An arginine on a loop is the most distinctive residue of this site: a fixed positive charge beside helices that offer mostly small or greasy side chains. What should a binder place around it? The target is the tail assembly chaperone from Alcaligenaceae, and the binder is a nanobody, a single antibody domain that reads its target through three loops, CDR1 to CDR3. Every structure and every outcome described here is computed; none has been measured in a laboratory.

Target sequence: MAFIPAKRPIVAFPISVSVYTEDGSTVELSFTAQYRRAQRQELTDLNDGAVNHGLRSMGREPIEREDGKPIPAWPYDSDDAFLVDRMVGWSGVQNASGGEKPFSKEALAEVLSDYPELVPALFRGFFKAHEGAREKN

Starting nanobody: DVQLVESGGGVVQPGGSLRLSCVASGYTYSFNEMGWYRQAPGKEREKVAHIYFTDKEEYADSAKGRFTISRDESKNTVYLQMNSLRPEDTAAYYCRANNYDLKEDYWGQGTLVTVSS

Folding the sequences together gives this model.
């Protein structure tokens, strides 16, 4: 079968996070997050920048590139700001009536405010979405 | 109570291979970073390899081309495959893991690697 290249502007990754209810039991939040695909150089810059942002938060020395080229400063004021910039959609998020909750940056910001537990999973999901698919048993 | 437990150390001849494992217990989410450090007698502890939450790998110059870090997220485990071992690789090897949001920094108890003829 011939390989016919096409543009791939969106990447996606399944999200699953457990949260506590008001009575201390847990529920699993599951949905698929969709992100604007980063091209190779942008993805490399975002990856290195995110690592150095995390290292600086721990008071540790940043990583350096072997070729000596600078790693761009992390441009986001918060992890939420990164997600609002990069996410373009979701599926499997429902409104109270059981229908699909439409994606918007405003809806995302509200969800992140109400479910901060999602932020680390969504942040990681961006990078995971750019990896090759893994074989399943 | 988070614990990091290393295993897989031992005595090998030069040119040999070992695979170290580090299992994290008491933790329900992924670390932002896991890695390996080593300390030879009379020397300061030094970085060997790190793997980050973005799956980026970083190696010390002494490890490049010979050691490979990897992880199995489903088992909360990080590995260090050490090939072409040399006498100067003799050290106690320690696992380290960090959660950046919680400002947590964990160390294992170490596993001994001895490379001698």
């Amino acid at each position: 079968m011939a390989f016919i290249p096409a543009k791939r502007p969106i990447v996606a990754f399944p999200i699953s996070v457990s949260v506590y209810t008001e009575d201390g039991s847990t529920v699993e939040l599951s949905f698929t997050a969709q992100y604007r695909r980063a091209q190779r150089q942008e993805l490399t810059d975002l990856n290195d920048g995110a690592v150095n942002h995390g290292l600086r938060s721990m008071g540790r020395e940043p990583i350096e590139r072997e070729d000596g080229k600078p790693i761009p400063a992390w441009p986001y004021d918060s992890d939420d700001a990164f997600l609002v910039d990069r996410m373009v959609g979701w599926s499997g998020v429902q409104n109270a009536s059981g229908g699909e909750k439409p994606f918007s940056k405003e809806a995302l910001a509200e969800v992140l405010s109400d479910y901060p537990e999602l932020v680390p999973a969504l942040f990681r999901g961006f990078f995971k979405a750019h990896e090759g698919a893994r074989e399943k048993n | 109570d988070v614990q990091l437990v290393e295993s897989g150390g031992g005595v090998v001849q030069p040119g040999g291979s070992l695979r170290l494992s580090c299992v994290a217990s008491g933790y329900t989410y992924s670390f932002n970073e896991m890695g390996w450090y080593r300390q030879a007698p009379g020397k300061e502890r030094e970085k060997v390899a790190h793997i980050y939450f973005t799956d980026k790998e970083e190696y010390a110059d002494s490890a490049k081309g010979r050691f490979t870090i990897s992880r199995d997220e489903s088992k909360n485990t990080v590995y260090l495959q050490m090939n072409s071992l040399r006498p100067e690789d003799t050290a106690a090897y320690y696992c380290r893991a960090n959660n950046y949001d919680l400002k947590e920094d964990y160390w294992g108890q170490g596993t001994l690697v001895t490379v001698s003829s």

Residues are numbered sequentially along each chain, not by an antibody scheme. The arginine is the target's Arg60. Near it lie the target's Val51, Gly54, Leu55 and Met58, a mostly greasy helical patch. Further along, the target's Arg124 and Lys128 add positive charge, while its Asp48 and Glu131 add negative charge. The starting nanobody is the first current lead, and each variant is compared with the lead of its moment.

## Tyr52Phe in CDR2

Problem: The binder's Tyr52 carries an aromatic ring tipped with a hydroxyl. Does the variant Tyr52Phe, which removes only that hydroxyl, matter?

Solution: Hardly. Computed binding stays level, and the current lead is kept. Tyr52 rests against the target's Val51, and Phe52 does the same. The likely reason is that the ring supplies the useful greasy surface, with the hydroxyl adding little.

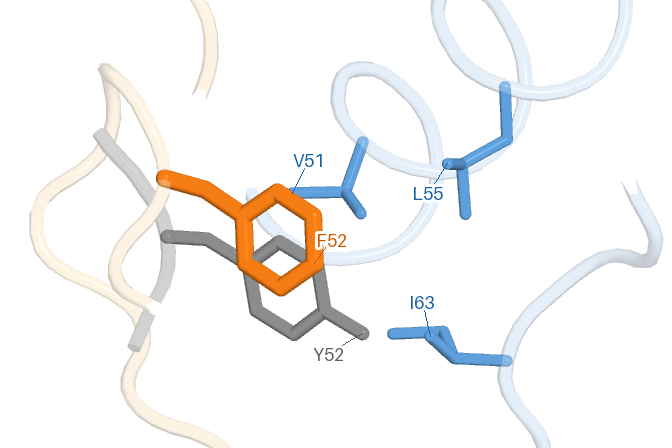
Close-up of Tyr52Phe, old side chain gray and new one orange, with the target's Val51, Leu55 and Ile63 in blue. The close-ups each come from a single predicted structure, whose polar contacts are dashed; the description keeps to bonds found in a majority of the models.

## Tyr100Asp in CDR3

Problem: What if a large aromatic in the middle of CDR3 becomes a short, charged acid, as in the variant Tyr100Asp?

Solution: Predicted affinity falls sharply, and the lead stays as it is. Tyr100 lies across the target's Gly54 and Met58. With Asp100, the model no longer places the binder reliably, so there are no new contacts to interpret. A small, charged side chain probably cannot replace the ring's greasy surface here.

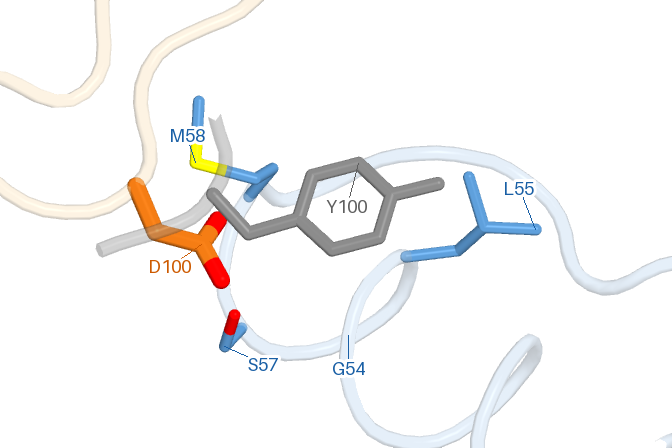
Close-up of Tyr100Asp, with the target's Gly54, Leu55, Ser57 and Met58 drawn.

## Ser30Tyr in CDR1

Problem: Ser30 is small and polar. Would a much bigger aromatic side chain, in the variant Ser30Tyr, find more to hold?

Solution: It finds more surface, but computed binding is about the same and the lead does not change. Ser30 hydrogen-bonds to the target's Arg124; Tyr30 instead lies against Arg124 and the target's Pro120. One plausible reading is that the added contact merely offsets the lost hydrogen bond.

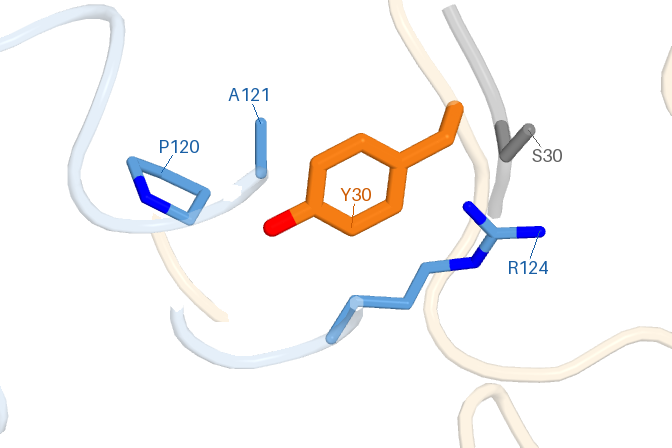
Close-up of Ser30Tyr, with the target's Pro120, Ala121 and Arg124 drawn.

## Tyr100Trp in CDR3

Problem: Back at position 100, the variant Tyr100Trp swaps one aromatic for a larger one. Is there room, and is it worth filling?

Solution: Computed binding goes up, and Tyr100Trp becomes the current lead. Where Tyr100 touches the target's Gly54 and Met58, Trp100 covers those two plus Val51 and Leu55. The binder's Asp101 also gains contact with the target's Pro120. There are losses elsewhere: Thr54 gives up a hydrogen bond to the target's Asn47, Asp55 a salt bridge with Lys128, and Asn98 its contact with Met58. The wider greasy surface of tryptophan probably outweighs them.

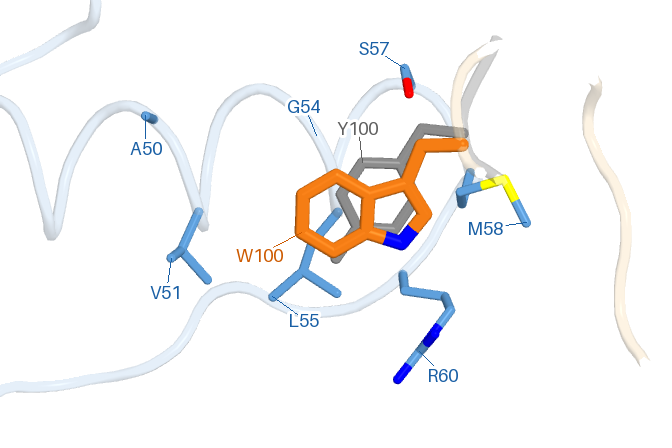
Close-up of Tyr100Trp, with the target's Ala50, Val51, Gly54, Leu55, Ser57, Met58 and Arg60 drawn.

## Asn98Asp in CDR3

Problem: Aspartate is nearly the same size as asparagine but carries a negative charge. Does the variant Asn98Asp exploit a positively charged site?

Solution: No clear effect appears: predicted affinity is practically unchanged, and the lead holds. Asn98 hydrogen-bonds to the target's Arg60, whereas Asp98 only grazes it, so the expected charge pairing does not form in the model. The binder's Lys56 also loses its salt bridge with the target's Asp48, while Arg71 no longer sits close to the like-charged Arg124. These shifts may roughly cancel.

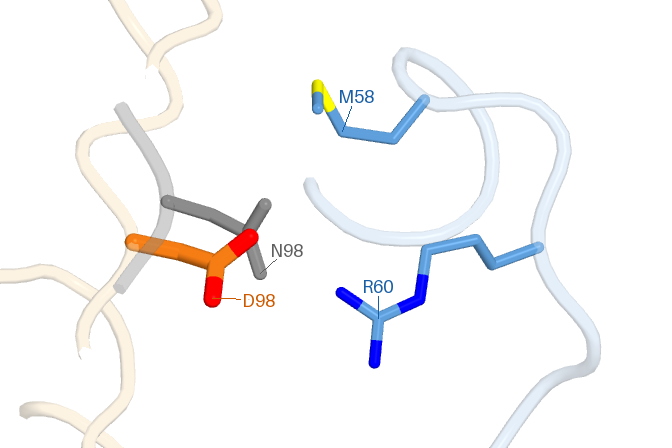
Close-up of Asn98Asp, with the target's Met58 and Arg60 drawn.

## Asn99Met in CDR3

Problem: Next door, the variant Asn99Met replaces a polar side chain with a long greasy one. Could extra greasiness help?

Solution: Computed binding drops heavily, and the lead is retained. Neither Asn99 nor Met99 keeps a lasting contact with the target, so the cause is not visible at the position itself. Nearby, the binder's Phe53 loses contact with the target's Arg124, and Trp100 with Leu55. Those losses hint at a disturbed interface, but they do not fully explain so large a fall.

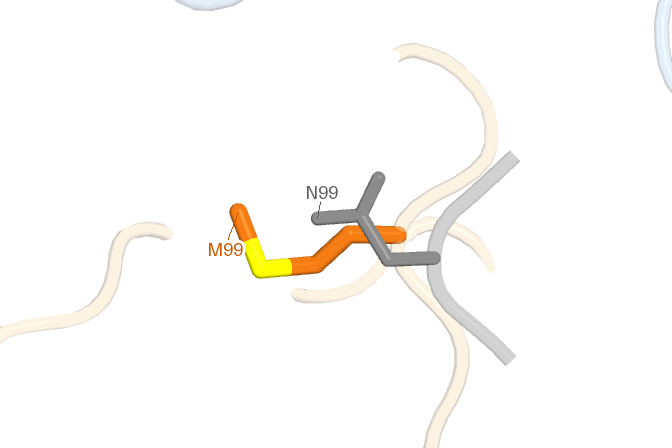
Close-up of Asn99Met, where no target residue is close enough to be drawn.

## Ser30Arg in CDR1

Problem: Position 30 is tried again, now on the tryptophan-bearing lead. What does a long, positive side chain do in the variant Ser30Arg?

Solution: Predicted affinity falls, so the lead survives. Ser30 makes only slight contact with the target's Arg124 in this lead; Arg30 lies against it, bringing two positive charges together. That repulsion is a likely cost. It seems to outweigh gains in CDR2, where Thr54 recovers hydrogen bonds to the target's Asn47 and Asp55 regains its salt bridge with Lys128.

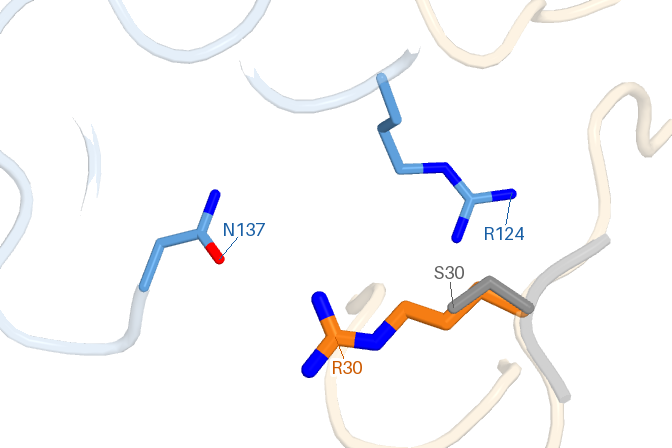
Close-up of Ser30Arg, with the target's Arg124 and Asn137 drawn.

## Glu104Ile in CDR3

Problem: Glu104 lies near the end of CDR3. Can the variant Glu104Ile trade its charge for a greasy branch at no cost?

Solution: Not according to the model: computed binding goes down and the lead remains. Neither Glu104 nor Ile104 holds a steady contact with the target, and no other contact changes. The contacts therefore leave the result unexplained.

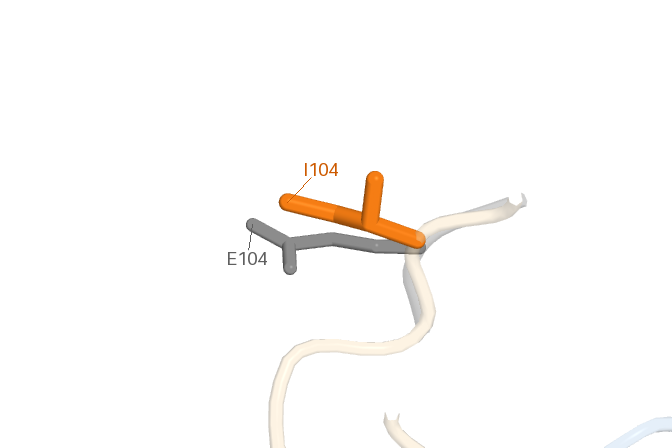
Close-up of Glu104Ile, where no target residue is close enough to be drawn.

## Lys103Ser in CDR3

Problem: How much depends on the long, positive side chain of Lys103, which the variant Lys103Ser cuts to a short polar one?

Solution: Enough to notice. Predicted affinity falls, and the lead is unchanged. The side chain of Lys103 hydrogen-bonds to the backbone of the target's Ser57; Ser103 makes no lasting contact. Serine is probably too short to take over. The binder's Arg71 also moves out of the neighborhood of the like-charged Lys128, but this brings no visible rescue.

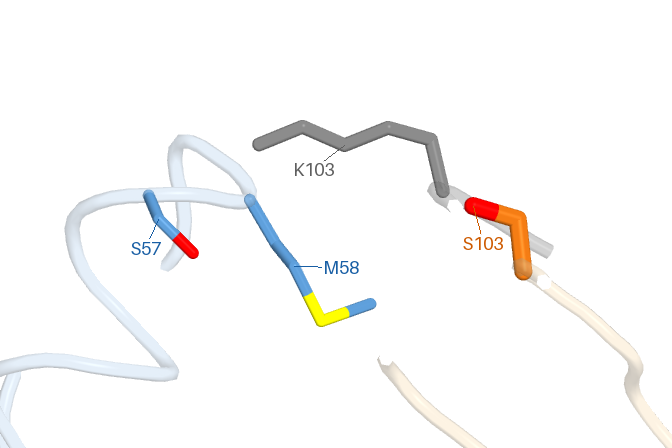
Close-up of Lys103Ser, with the target's Ser57 and Met58 drawn.

## Ser30Glu in CDR1

Problem: If position 30 lies near positive charge, should the acid in the variant Ser30Glu be rewarded?

Solution: Computed binding barely moves, and the lead stays. The contacts look richer: Ser30 only brushes the target's Arg124, while Glu30 forms salt bridges with both Arg124 and Lys128. The binder's Arg71 also leaves the vicinity of Lys128. A new salt bridge need not pay, perhaps because charged groups must give up water to form it.

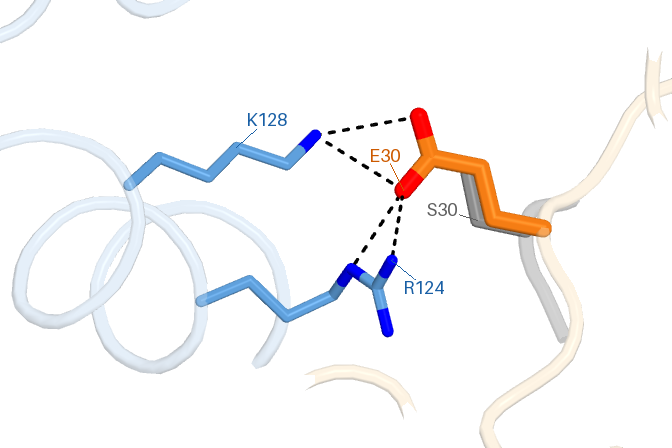
Close-up of Ser30Glu, with the target's Arg124 and Lys128 drawn.

## Ser30Asn in CDR1

Problem: Does a slightly larger, uncharged polar side chain do any better in the variant Ser30Asn?

Solution: Predicted affinity is again about level, and the lead does not move. Asn30 rests against the target's Arg124, which Ser30 scarcely meets. The binder's Asp101 gains a salt bridge with Arg124, and Arg71 no longer crowds it. The contacts improve on paper without a matching gain, and they do not show why.

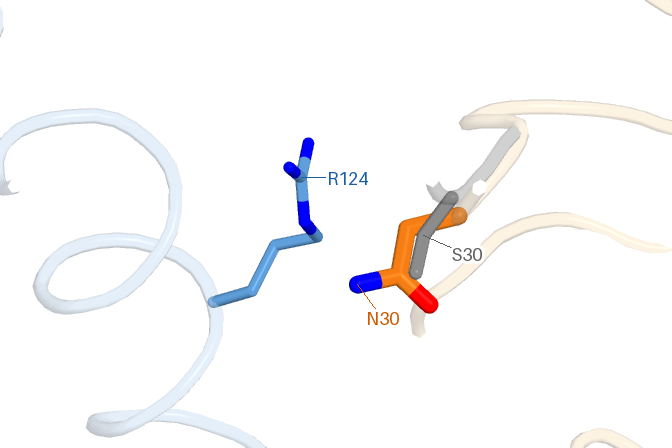
Close-up of Ser30Asn, with the target's Arg124 drawn.

## Arg96Asn in CDR3

Problem: Arg96 brings a positive charge to a site already rich in them. Does neutralizing it, in the variant Arg96Asn, bring relief?

Solution: None that registers: computed binding is about the same and the lead is kept. Arg96 sits near the target's Arg60, like beside like, while Asn96 makes no lasting contact. Arg71 also moves away from the target's Lys128. The repulsion at position 96 was probably mild.

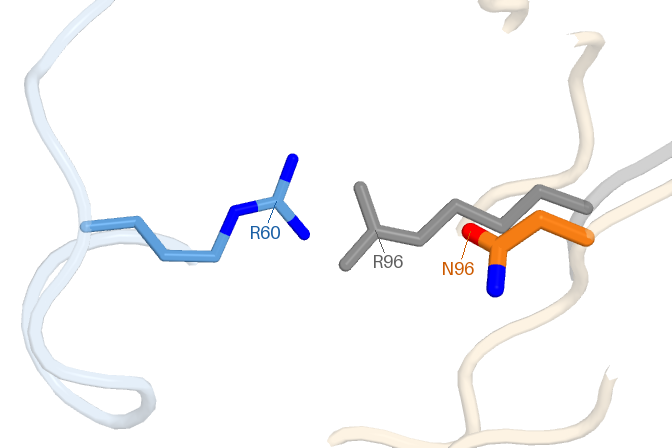
Close-up of Arg96Asn, with the target's Arg60 drawn.

## Phe53Trp in CDR2

Problem: A larger aromatic can also be tried in CDR2. What does the variant Phe53Trp do?

Solution: It lowers predicted affinity, leaving the lead in place. Phe53 lies against the target's Arg124 and Phe127; Trp53 touches Ala50, Val51, Phe123 and Arg124. Asp101 also gains a salt bridge with Arg124, and Arg71 moves off it. More contacts accompany a worse result, so the contact list does not explain it; the bulkier ring may simply fit less comfortably.

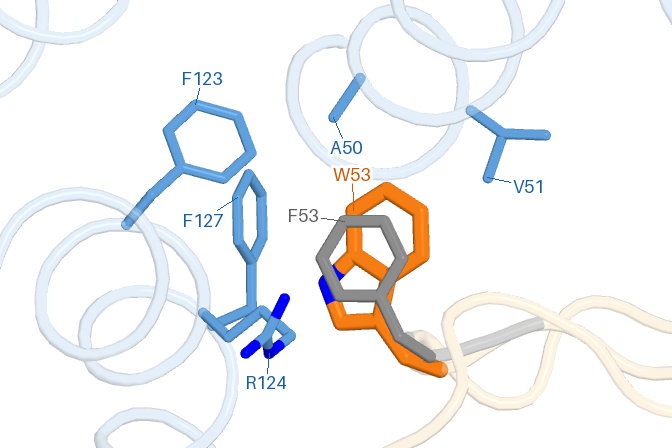
Close-up of Phe53Trp, with the target's Ala50, Val51, Phe123, Arg124 and Phe127 drawn.

## Glu58Asn in CDR2

Problem: Glu58 is an acid at the far end of CDR2. What follows if the variant Glu58Asn makes it shorter and neutral?

Solution: Computed binding rises, and Glu58Asn joins Tyr100Trp in the new current lead. Glu58 only skims the target's Ile63, while Asn58 settles against it. An uncharged side chain probably suits a greasy neighbor better. Asp101 also gains a salt bridge with the target's Arg124 as Arg71 moves away, but the same pair of shifts accompanied Ser30Asn and Phe53Trp without any gain.

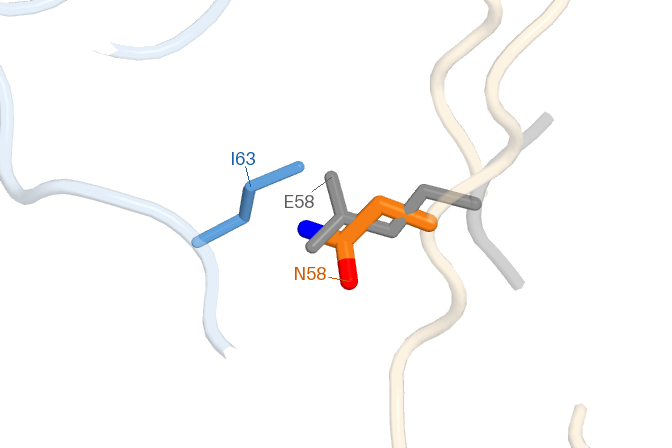
Close-up of Glu58Asn, with the target's Ile63 drawn.

## Glu104Arg in CDR3

Problem: Position 104 returns, this time with its charge reversed. Does the variant Glu104Arg fare differently from isoleucine?

Solution: It does not; predicted affinity falls here too, and the lead stands. Neither Glu104 nor Arg104 keeps contact with the target. The salt bridge to the target's Arg124 passes from the binder's Asp101 to its Glu73, which does not clearly account for the loss. Both replacements remove the acid, so the acid itself may matter, by a route the contacts do not reveal.

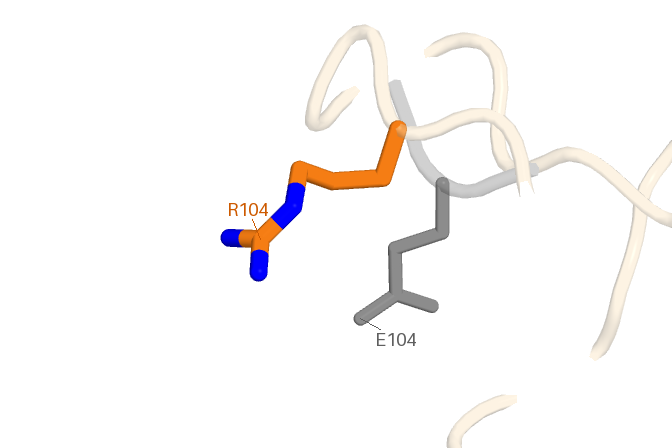
Close-up of Glu104Arg, where no target residue is close enough to be drawn.

## Glu33Leu in CDR1

Problem: Can a greasy side chain of moderate size replace the acid at position 33, as in the variant Glu33Leu?

Solution: Computed binding goes down, and the lead is untouched. Glu33 forms a salt bridge with the target's Arg60, whereas Leu33 makes only faint contact with Arg60 and Leu55. Thr54 also loses its contact with the target's Val51. Leucine cannot answer the arginine's charge, which is the likeliest cost.

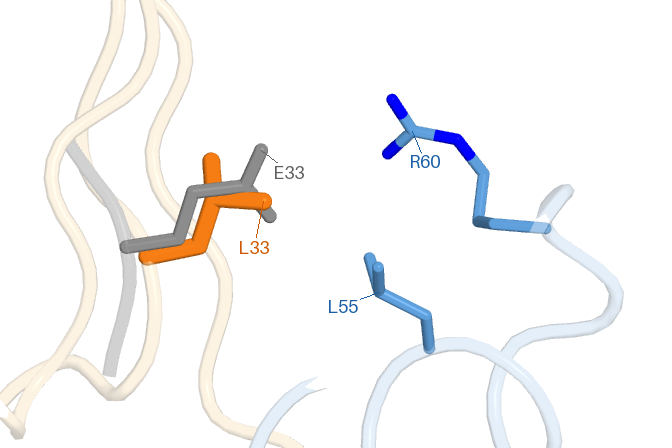
Close-up of Glu33Leu, with the target's Leu55 and Arg60 drawn.

## Asp55Gly in CDR2

Problem: Asp55 is an acid in a turn of CDR2. Is anything lost when the variant Asp55Gly removes its whole side chain?

Solution: Yes, by prediction: affinity falls and the lead is kept. Asp55 sits near the like-charged Glu131 of the target, and Gly55 hardly meets it, so relief might have been expected. Thr54 even gains hydrogen bonds to Asn47 and contact with Phe127, while Asp101 loses Pro120. The contacts do not settle the matter; glycine's extra flexibility may loosen the loop.

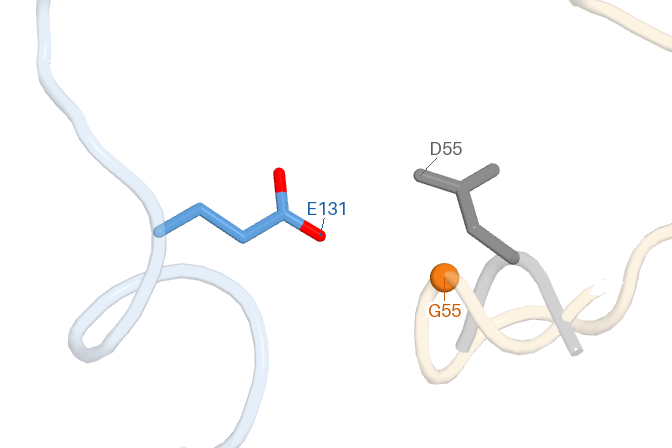
Close-up of Asp55Gly, with the target's Glu131 drawn.

## Which design finishes ahead?

The best design is the starting nanobody with Tyr100Trp/Glu58Asn. Its predicted affinity is far above the start's, and its modelled interface is confident.

Final nanobody: DVQLVESGGGVVQPGGSLRLSCVASGYTYSFNEMGWYRQAPGKEREKVAHIYFTDKENYADSAKGRFTISRDESKNTVYLQMNSLRPEDTAAYYCRANNWDLKEDYWGQGTLVTVSS

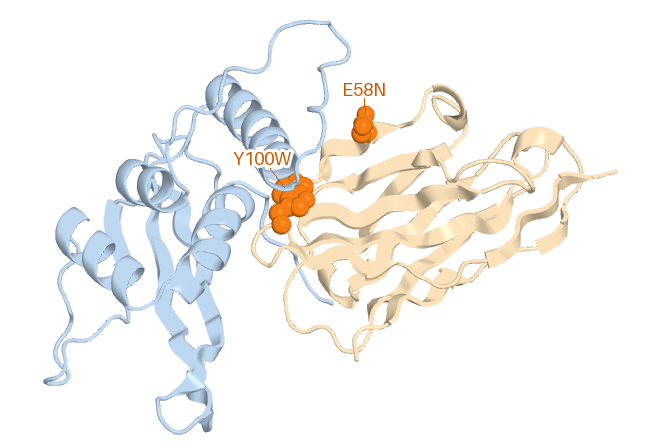
The whole final complex, target pale blue and binder pale orange, with the side chains that differ from the start as orange spheres.

## What does this target want from a binder?

The predictions favor a broad aromatic at binder position 100, over the target's Val51, Gly54, Leu55 and Met58: tryptophan does better than tyrosine, and aspartate fails badly. They favor an acid at 33 to pair with the target's Arg60, and lysine at 103 to reach the backbone of Ser57. At 58, beside Ile63, neutral asparagine is preferred to glutamate. Position 52 wants an aromatic ring, with or without its hydroxyl, while 53 prefers phenylalanine to the larger tryptophan.

Some positions matter for reasons the contacts leave open. The predictions favor keeping Asn99, Glu104 and Asp55, though only glutamate 104 was tested with more than one replacement. Others are forgiving: 30 accepts serine, tyrosine, glutamate or asparagine, and the single changes at 96 and 98 make little difference.

What should be avoided? Chiefly, a positive charge at 30 against Arg124, a small acid at 100, and the assumption that more contacts mean tighter binding. Extra salt bridges and wider packing appear in several variants whose predicted affinity does not rise.